# Substitutions in a nanobody against peptidyl-prolyl cis-trans isomerase C

The target is peptidyl-prolyl cis-trans isomerase C: MFKTAAAVHILVKHKEQAEDIIKQLNNGANFGALAKRYSSCPSAKKGGDLGEFKRGQMVPQFDKVAFSGELLVPHLVKTKFGWHVVKVLYRT

The starting nanobody, numbered sequentially rather than by an antibody scheme, is: EVQLVESGGGLVQPGRSLTLSCAASGFTFSDFEMGWYRQAPGKQRELVAAILDDDPEYADSVKGRFTISRDNAKNSIYLQMNSLRPEDTALYYCAAIDASTYRIYWGQGTQVTVSS

Structure prediction before any mutation:
Amino acid sequence: MFKTAAAVHILVKHKEQAEDIIKQLNNGANFGALAKRYSSCPSAKKGGDLGEFKRGQMVPQFDKVAFSGELLVPHLVKTKFGWHVVKVLYRT
Amino acid sequence: EVQLVESGGGLVQPGRSLTLSCAASGFTFSDFEMGWYRQAPGKQRELVAAILDDDPEYADSVKGRFTISRDNAKNSIYLQMNSLRPEDTALYYCAAIDASTYRIYWGQGTQVTVSS
Repeated sequence: MFKTAAAVHILVKHKEQAEDIIKQLNNGANFGALAKRYSSCPSAKKGGDLGEFKRGQMVPQFDKVAFSGELLVPHLVKTKFGWHVVKVLYRT
Repeated sequence: EVQLVESGGGLVQPGRSLTLSCAASGFTFSDFEMGWYRQAPGKQRELVAAILDDDPEYADSVKGRFTISRDNAKNSIYLQMNSLRPEDTALYYCAAIDASTYRIYWGQGTQVTVSS
């Protein structure tokens, strides 16, 4: 059972913005550059980096993706803060 | 250190009311989303109600019956639970979510049991 994960994310207000970002990522766009350009989260200046976190440490929607989602692909996640495009970098 | 202390749980009859309280410390209270989650035996923990600033949000199953409120002066949130049903039986957790990192902090929980 993995206990630790790392992820990057991009936070936008509207679902359509998040879906467009995912299309750009699937076409080879740089995640960090899109985060700096579009994300409303303070992590935007660090390319969307959320750092490393333990299982259960993040809000449930992130935790589920971080520990059960496919690595290195964009995932669409809704929280009350908006729409997140989340990419899980690794698990340990 | 983030600390969340729930109180107000108990055994109540169906149709009755109960108020839960959560006292928070160790962080800038107004900067966090606060909420109530619950977990019934054999089920996953689920959102009941959350509040960011003065903007509450509710699970569909509790809309119209439960009211979340926030008192920034007392670093506290409350859950007014009216018209309680047996399916509301659960361990209720206070939660605090850091809006900048999306990390969630949990209290120890307070048991609510709705039974005849």

Every structure and binding outcome here comes from prediction rather than measurement.

## A99P

If the binder is edited by A99P, it is predicted to bind the target more strongly. The starting design has no reliable pose, whereas in this candidate Pro99, in CDR3, rests against target Phe81. Proline offers the aromatic ring a nonpolar surface and restricts the loop backbone, and either effect may contribute. This candidate becomes the incumbent, the design on which the next substitution is made.

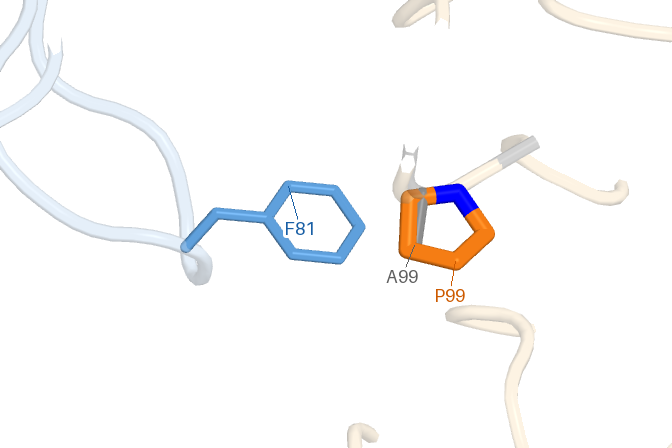
A99P beside target Phe81, with the old side chain gray, the new one orange and target residues blue. Dashes in these pictures mark polar contacts in a single prediction; the text counts only contacts that most of the models share.

## D31P

D31P is worth a look, because it improves predicted binding. Asp31, in the binder's CDR1, has no steady contact with the target, and Pro31 only grazes target Phe81. So little contact does not explain the gain, although a stiffer loop might. The incumbent now carries both prolines.

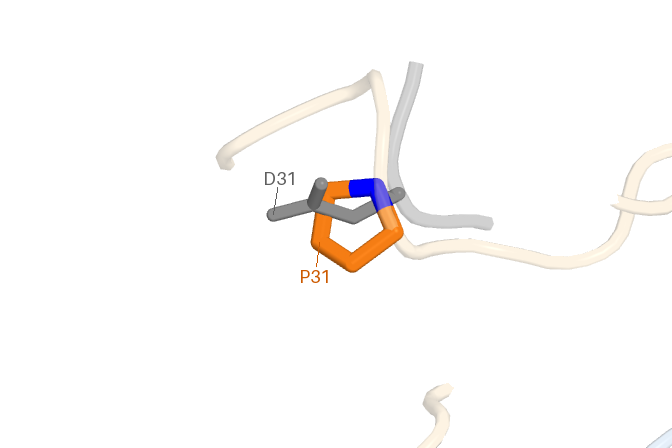
D31P, with no target residue close enough to be drawn.

## L52E

Following L52E, the modelled complex shows greatly impaired binding. Leu52, in the binder's CDR2, lies against target Lys80 and Phe81, but with glutamate the binder cannot be placed reliably. The nearby lysine might seem to invite an acid, yet its hydrocarbon stem and the adjacent ring probably favor a nonpolar partner. Leucine stays.

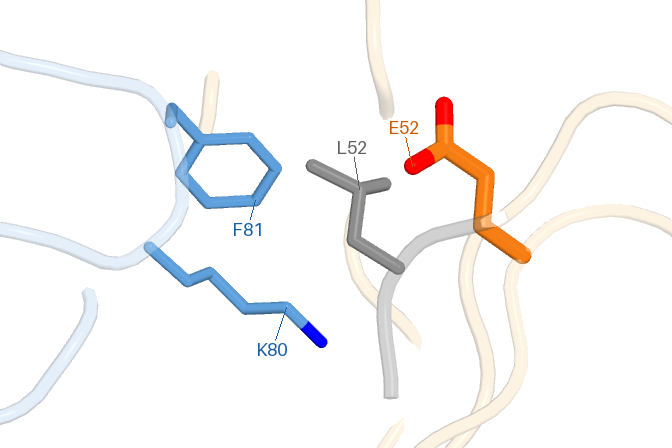
L52E with target Lys80 and Phe81.

## I104Y

With I104Y, predicted binding suffers badly. Ile104, in CDR3, makes a backbone-to-backbone hydrogen bond with target Gln57 and nestles against target Met58 and Val59. The tyrosine candidate has no dependable pose and is set aside. Its larger ring may be hard to accommodate while the two backbones stay paired.

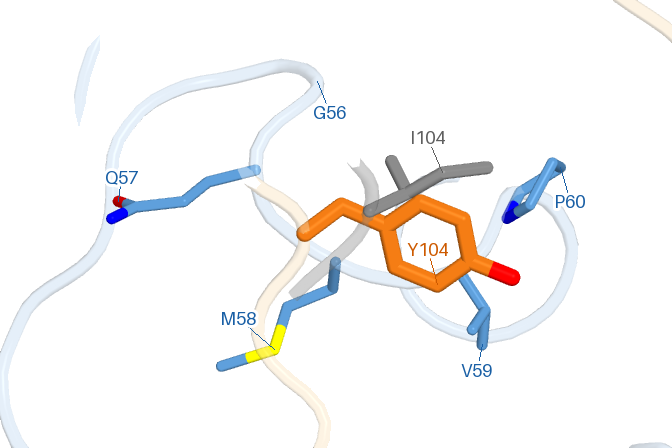
I104Y with target Gly56, Gln57, Met58, Val59 and Pro60.

## L52D

Once L52D is in the sequence, affinity is expected to be much lower. Leucine's packing against target Lys80 and Phe81 again gives way to an uncertain pose. Acids of both lengths fare poorly, which suggests that the trouble lies in trading a well-fitted nonpolar group for a charge. The incumbent is unchanged.

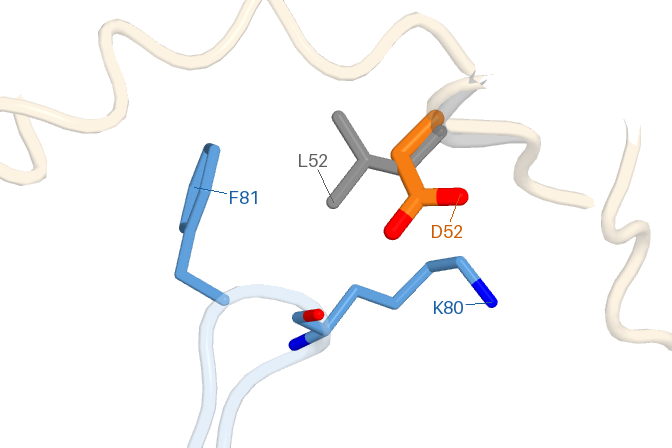
L52D laid onto the earlier design's pose, with target Lys80 and Phe81.

## I97W

Here I97W is examined, and computed binding is sharply diminished by it. Ile97, in CDR3, touches target Val59 and Phe81, while the tryptophan candidate has no convincing placement. Both side chains are hydrophobic, so size or shape is the likelier obstacle. Isoleucine is retained.

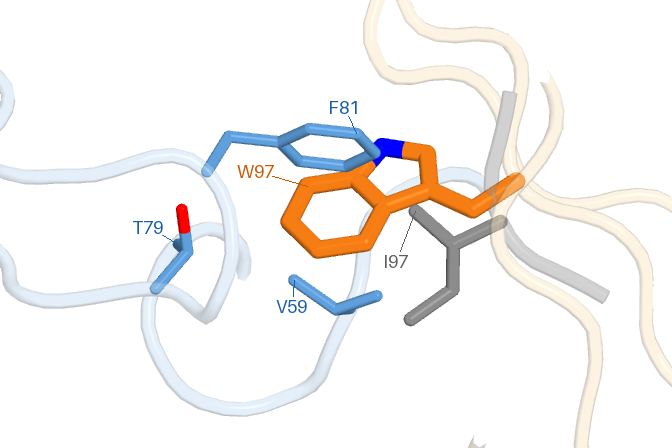
I97W with target Val59, Thr79 and Phe81.

## L52W

If the incumbent is edited by L52W, it is predicted to bind far less strongly. Like leucine, Trp52 contacts target Lys80 and Phe81, but its neighbors' contacts change. Binder Glu33 gains a salt bridge to target Lys80 and loses its packing against Phe81, while binder Asp55 loses both its backbone hydrogen bond and its salt bridge to that lysine.

The bulky ring appears to disturb the network around the lysine. Together with the two acids, this suggests that the position needs moderate size as well as nonpolar character, and leucine remains.

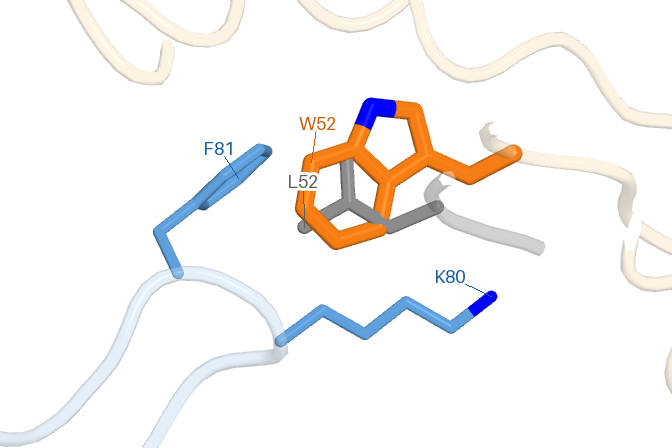
L52W with target Lys80 and Phe81.

## E33N

E33N merits attention, because it severely impairs predicted binding. Glu33, in CDR1, lies against target Lys80 and Phe81, and with asparagine no reliable pose emerges. The substitution shortens the side chain and removes its charge. Glu33 forms no salt bridge in the incumbent, so lost packing is a plausible cause, though electrostatics cannot be excluded. Glutamate is kept.

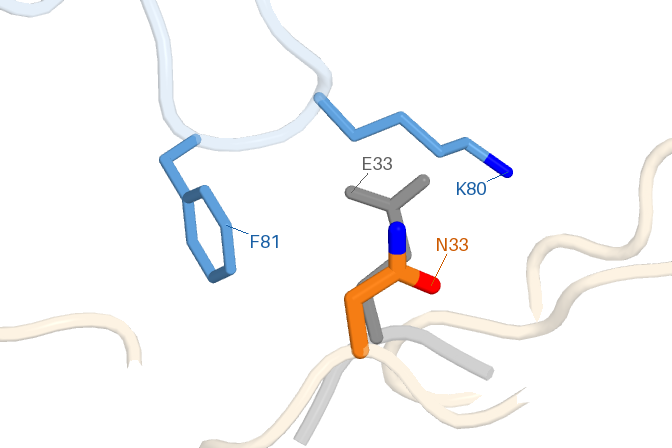
E33N with target Lys80 and Phe81.

## E57R

Following E57R, the complex shows much weaker predicted binding. Glu57, in the binder's CDR2, forms a salt bridge with target Lys80, whereas the arginine candidate has no settled pose. A long, positive side chain beside the lysine probably turns attraction into repulsion. The substitution is dropped.

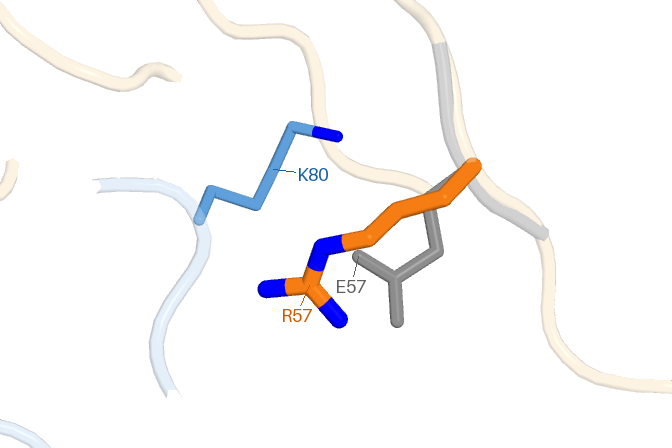
E57R laid onto the earlier design's pose, with target Lys80.

## E57D

As for E57D, modelled binding improves. Binder Asp57 preserves the salt bridge to target Lys80, and elsewhere binder Tyr102 ceases to pack against target Val59. These contacts do not account for the gain, though a shorter acid may give up less flexibility in forming the same bridge. E57D joins the two prolines in the incumbent.

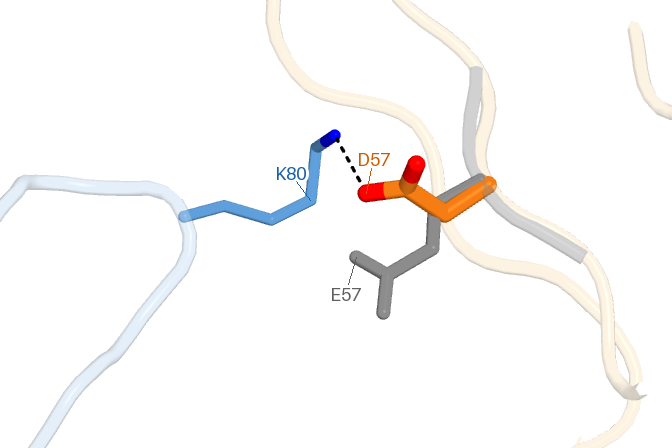
E57D with target Lys80.

## Y102E

Once Y102E is in place, predicted affinity is far lower. Tyr102, in CDR3, sits among target His9, Cys41, Leu50, Phe62, Phe81 and His84, and its backbone hydrogen-bonds to that of target Val59. With glutamate the pose becomes uncertain. This largely aromatic and nonpolar pocket presumably suits a ring much better than a carboxylate that must shed water to enter. Tyrosine stays.

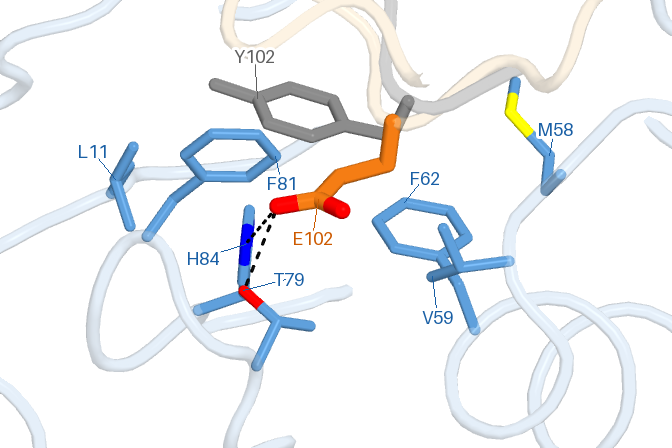
Y102E with target Leu11, Met58, Val59, Phe62, Thr79, Phe81 and His84.

## E33W

The next candidate carries E33W, and predicted binding is greatly diminished by it. Binder Glu33 fits against target Lys80 and Phe81, but tryptophan yields no trustworthy pose. Neither a smaller amide nor a larger aromatic replaces glutamate, so its length, its charge or both may matter. The incumbent stands.

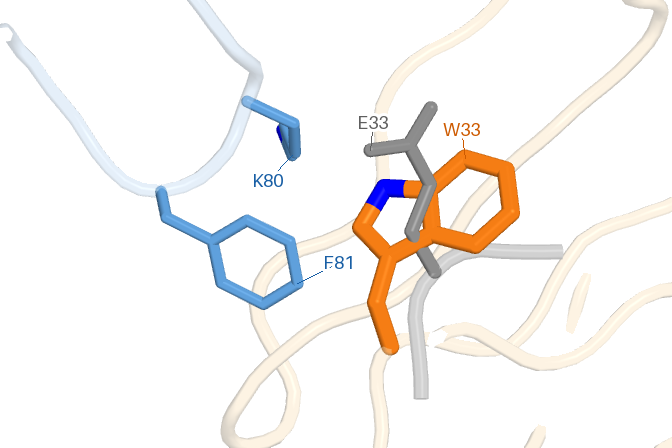
E33W with target Lys80 and Phe81.

## S100D

If the binder takes S100D, it is expected to bind more strongly. Ser100, in CDR3, only brushes target Cys41, Pro42 and Leu50, whereas Asp100 settles against Pro42. That firmer contact may explain the gain, as the new charge has no salt-bridge partner on the target. S100D is carried into the incumbent.

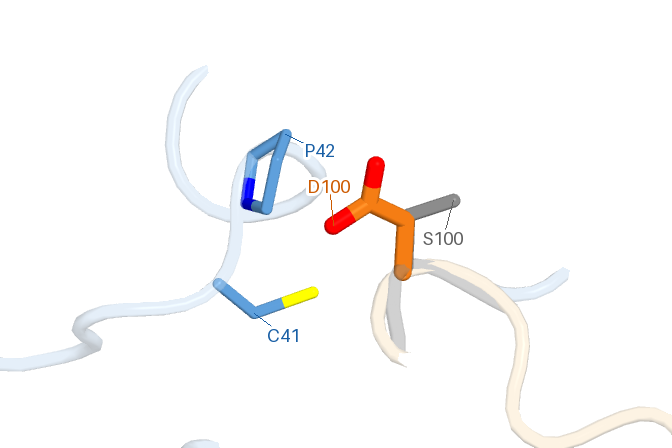
S100D with target Cys41 and Pro42.

## Y102R

Y102R is worth noting, because it greatly impairs computed binding. Tyrosine's extensive packing in the pocket and its backbone bond to target Val59 give way to a pose that cannot be assigned reliably. Charges of both signs now fare poorly here, consistent with a pocket that prefers a neutral ring. The candidate is not kept.

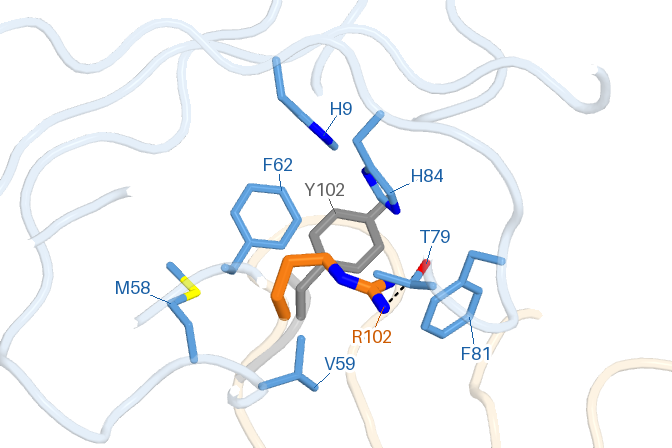
Y102R with target His9, Met58, Val59, Phe62, Thr79, Phe81 and His84.

## Y102V

Following Y102V, the modelled complex shows severely impaired binding. Binder Val102 keeps the backbone hydrogen bond to target Val59 and touches Val59, Phe62 and His84, but it does not reach target His9, Cys41, Leu50 or Phe81. Binder Arg103 also loses its hydrogen bond to target Gln57 and gains contact with Met58. Nonpolar character alone seems insufficient when the side chain is too small to fill the pocket, and tyrosine is retained.

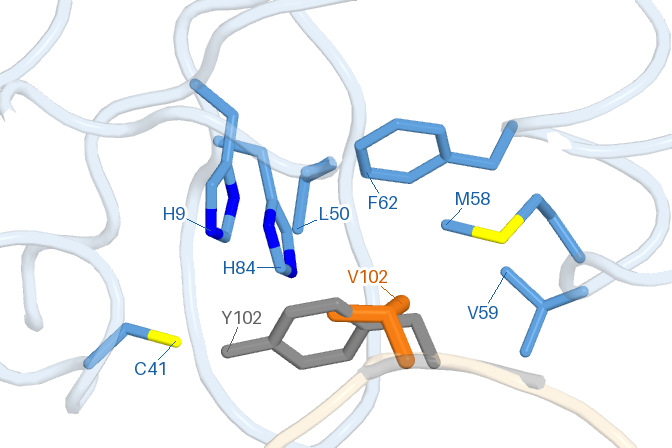
Y102V with target His9, Cys41, Leu50, Met58, Val59, Phe62 and His84.

## D100E

In the case of D100E, predicted binding is essentially unaffected. Binder Glu100 rests against target Pro42 as Asp100 does, so this contact appears to tolerate an extra methylene group. With no clear gain, the incumbent keeps aspartate.

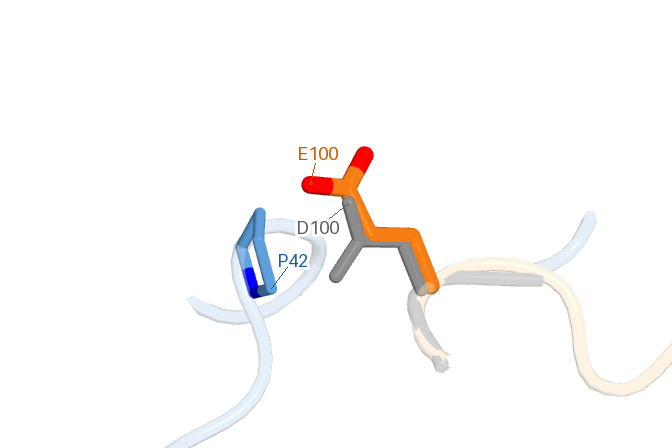
D100E with target Pro42.

## I97Y

Once I97Y is introduced, affinity is predicted to be much lower. Binder Ile97 contacts target Val59 and Phe81, whereas tyrosine, like tryptophan, leaves the pose in doubt. Both results suggest a space that suits a compact aliphatic group better than a large ring. Isoleucine stays.

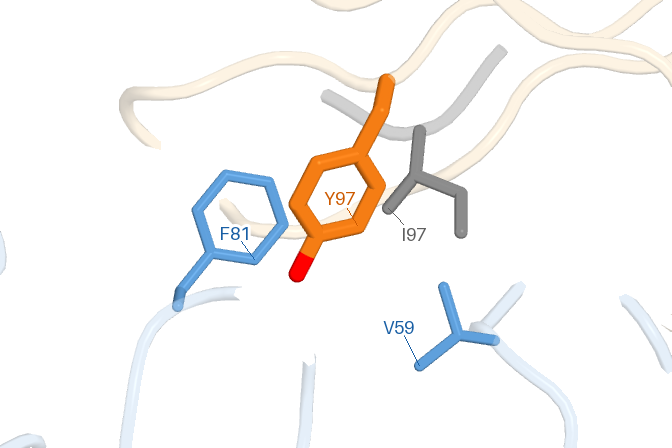
I97Y with target Val59 and Phe81.

## D31P, E57D, A99P and S100D together

The best design of the series carries these four substitutions and is predicted to bind far more strongly than the start, through a confidently modelled interface.

Its sequence is: EVQLVESGGGLVQPGRSLTLSCAASGFTFSPFEMGWYRQAPGKQRELVAAILDDDPDYADSVKGRFTISRDNAKNSIYLQMNSLRPEDTALYYCAAIDPDTYRIYWGQGTQVTVSS

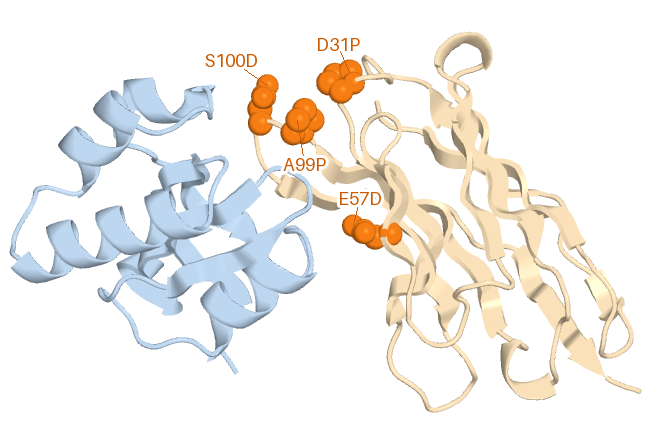
The whole final complex, with the target pale blue, the binder pale orange and the side chains that differ from the start as orange spheres.

## What the target wants from a binder

In CDR3, the predictions favor tyrosine at binder position 102, filling the pocket formed by target His9, Cys41, Leu50, Phe62, Phe81 and His84. Binder Tyr102 and Ile104 pair their backbones with target Val59 and Gln57, respectively. Between them, binder Arg103, which is not varied here, hydrogen-bonds to target Gln57 and the backbone of target Glu52. Isoleucine is favored at binder positions 97 and 104, both beside target Val59. Proline suits position 99, against target Phe81, and either acid serves at position 100, against target Pro42.

Around target Lys80 and Phe81, the predictions favor a medium-sized nonpolar residue with acidic neighbors. Binder Leu52 and Glu33 supply the packing, while Asp55 and Asp57 form salt bridges to the lysine, with aspartate preferred over glutamate at 57. Proline is also favored at binder position 31, although it makes little direct contact.

The predictions weigh against large aromatics at binder positions 33, 52, 97 and 104, acids at 52, asparagine at 33, a positive charge at 57, and charged or small residues at 102. Overall, they favor keeping the closely fitted hydrophobic contacts intact and making modest changes in the loops around them.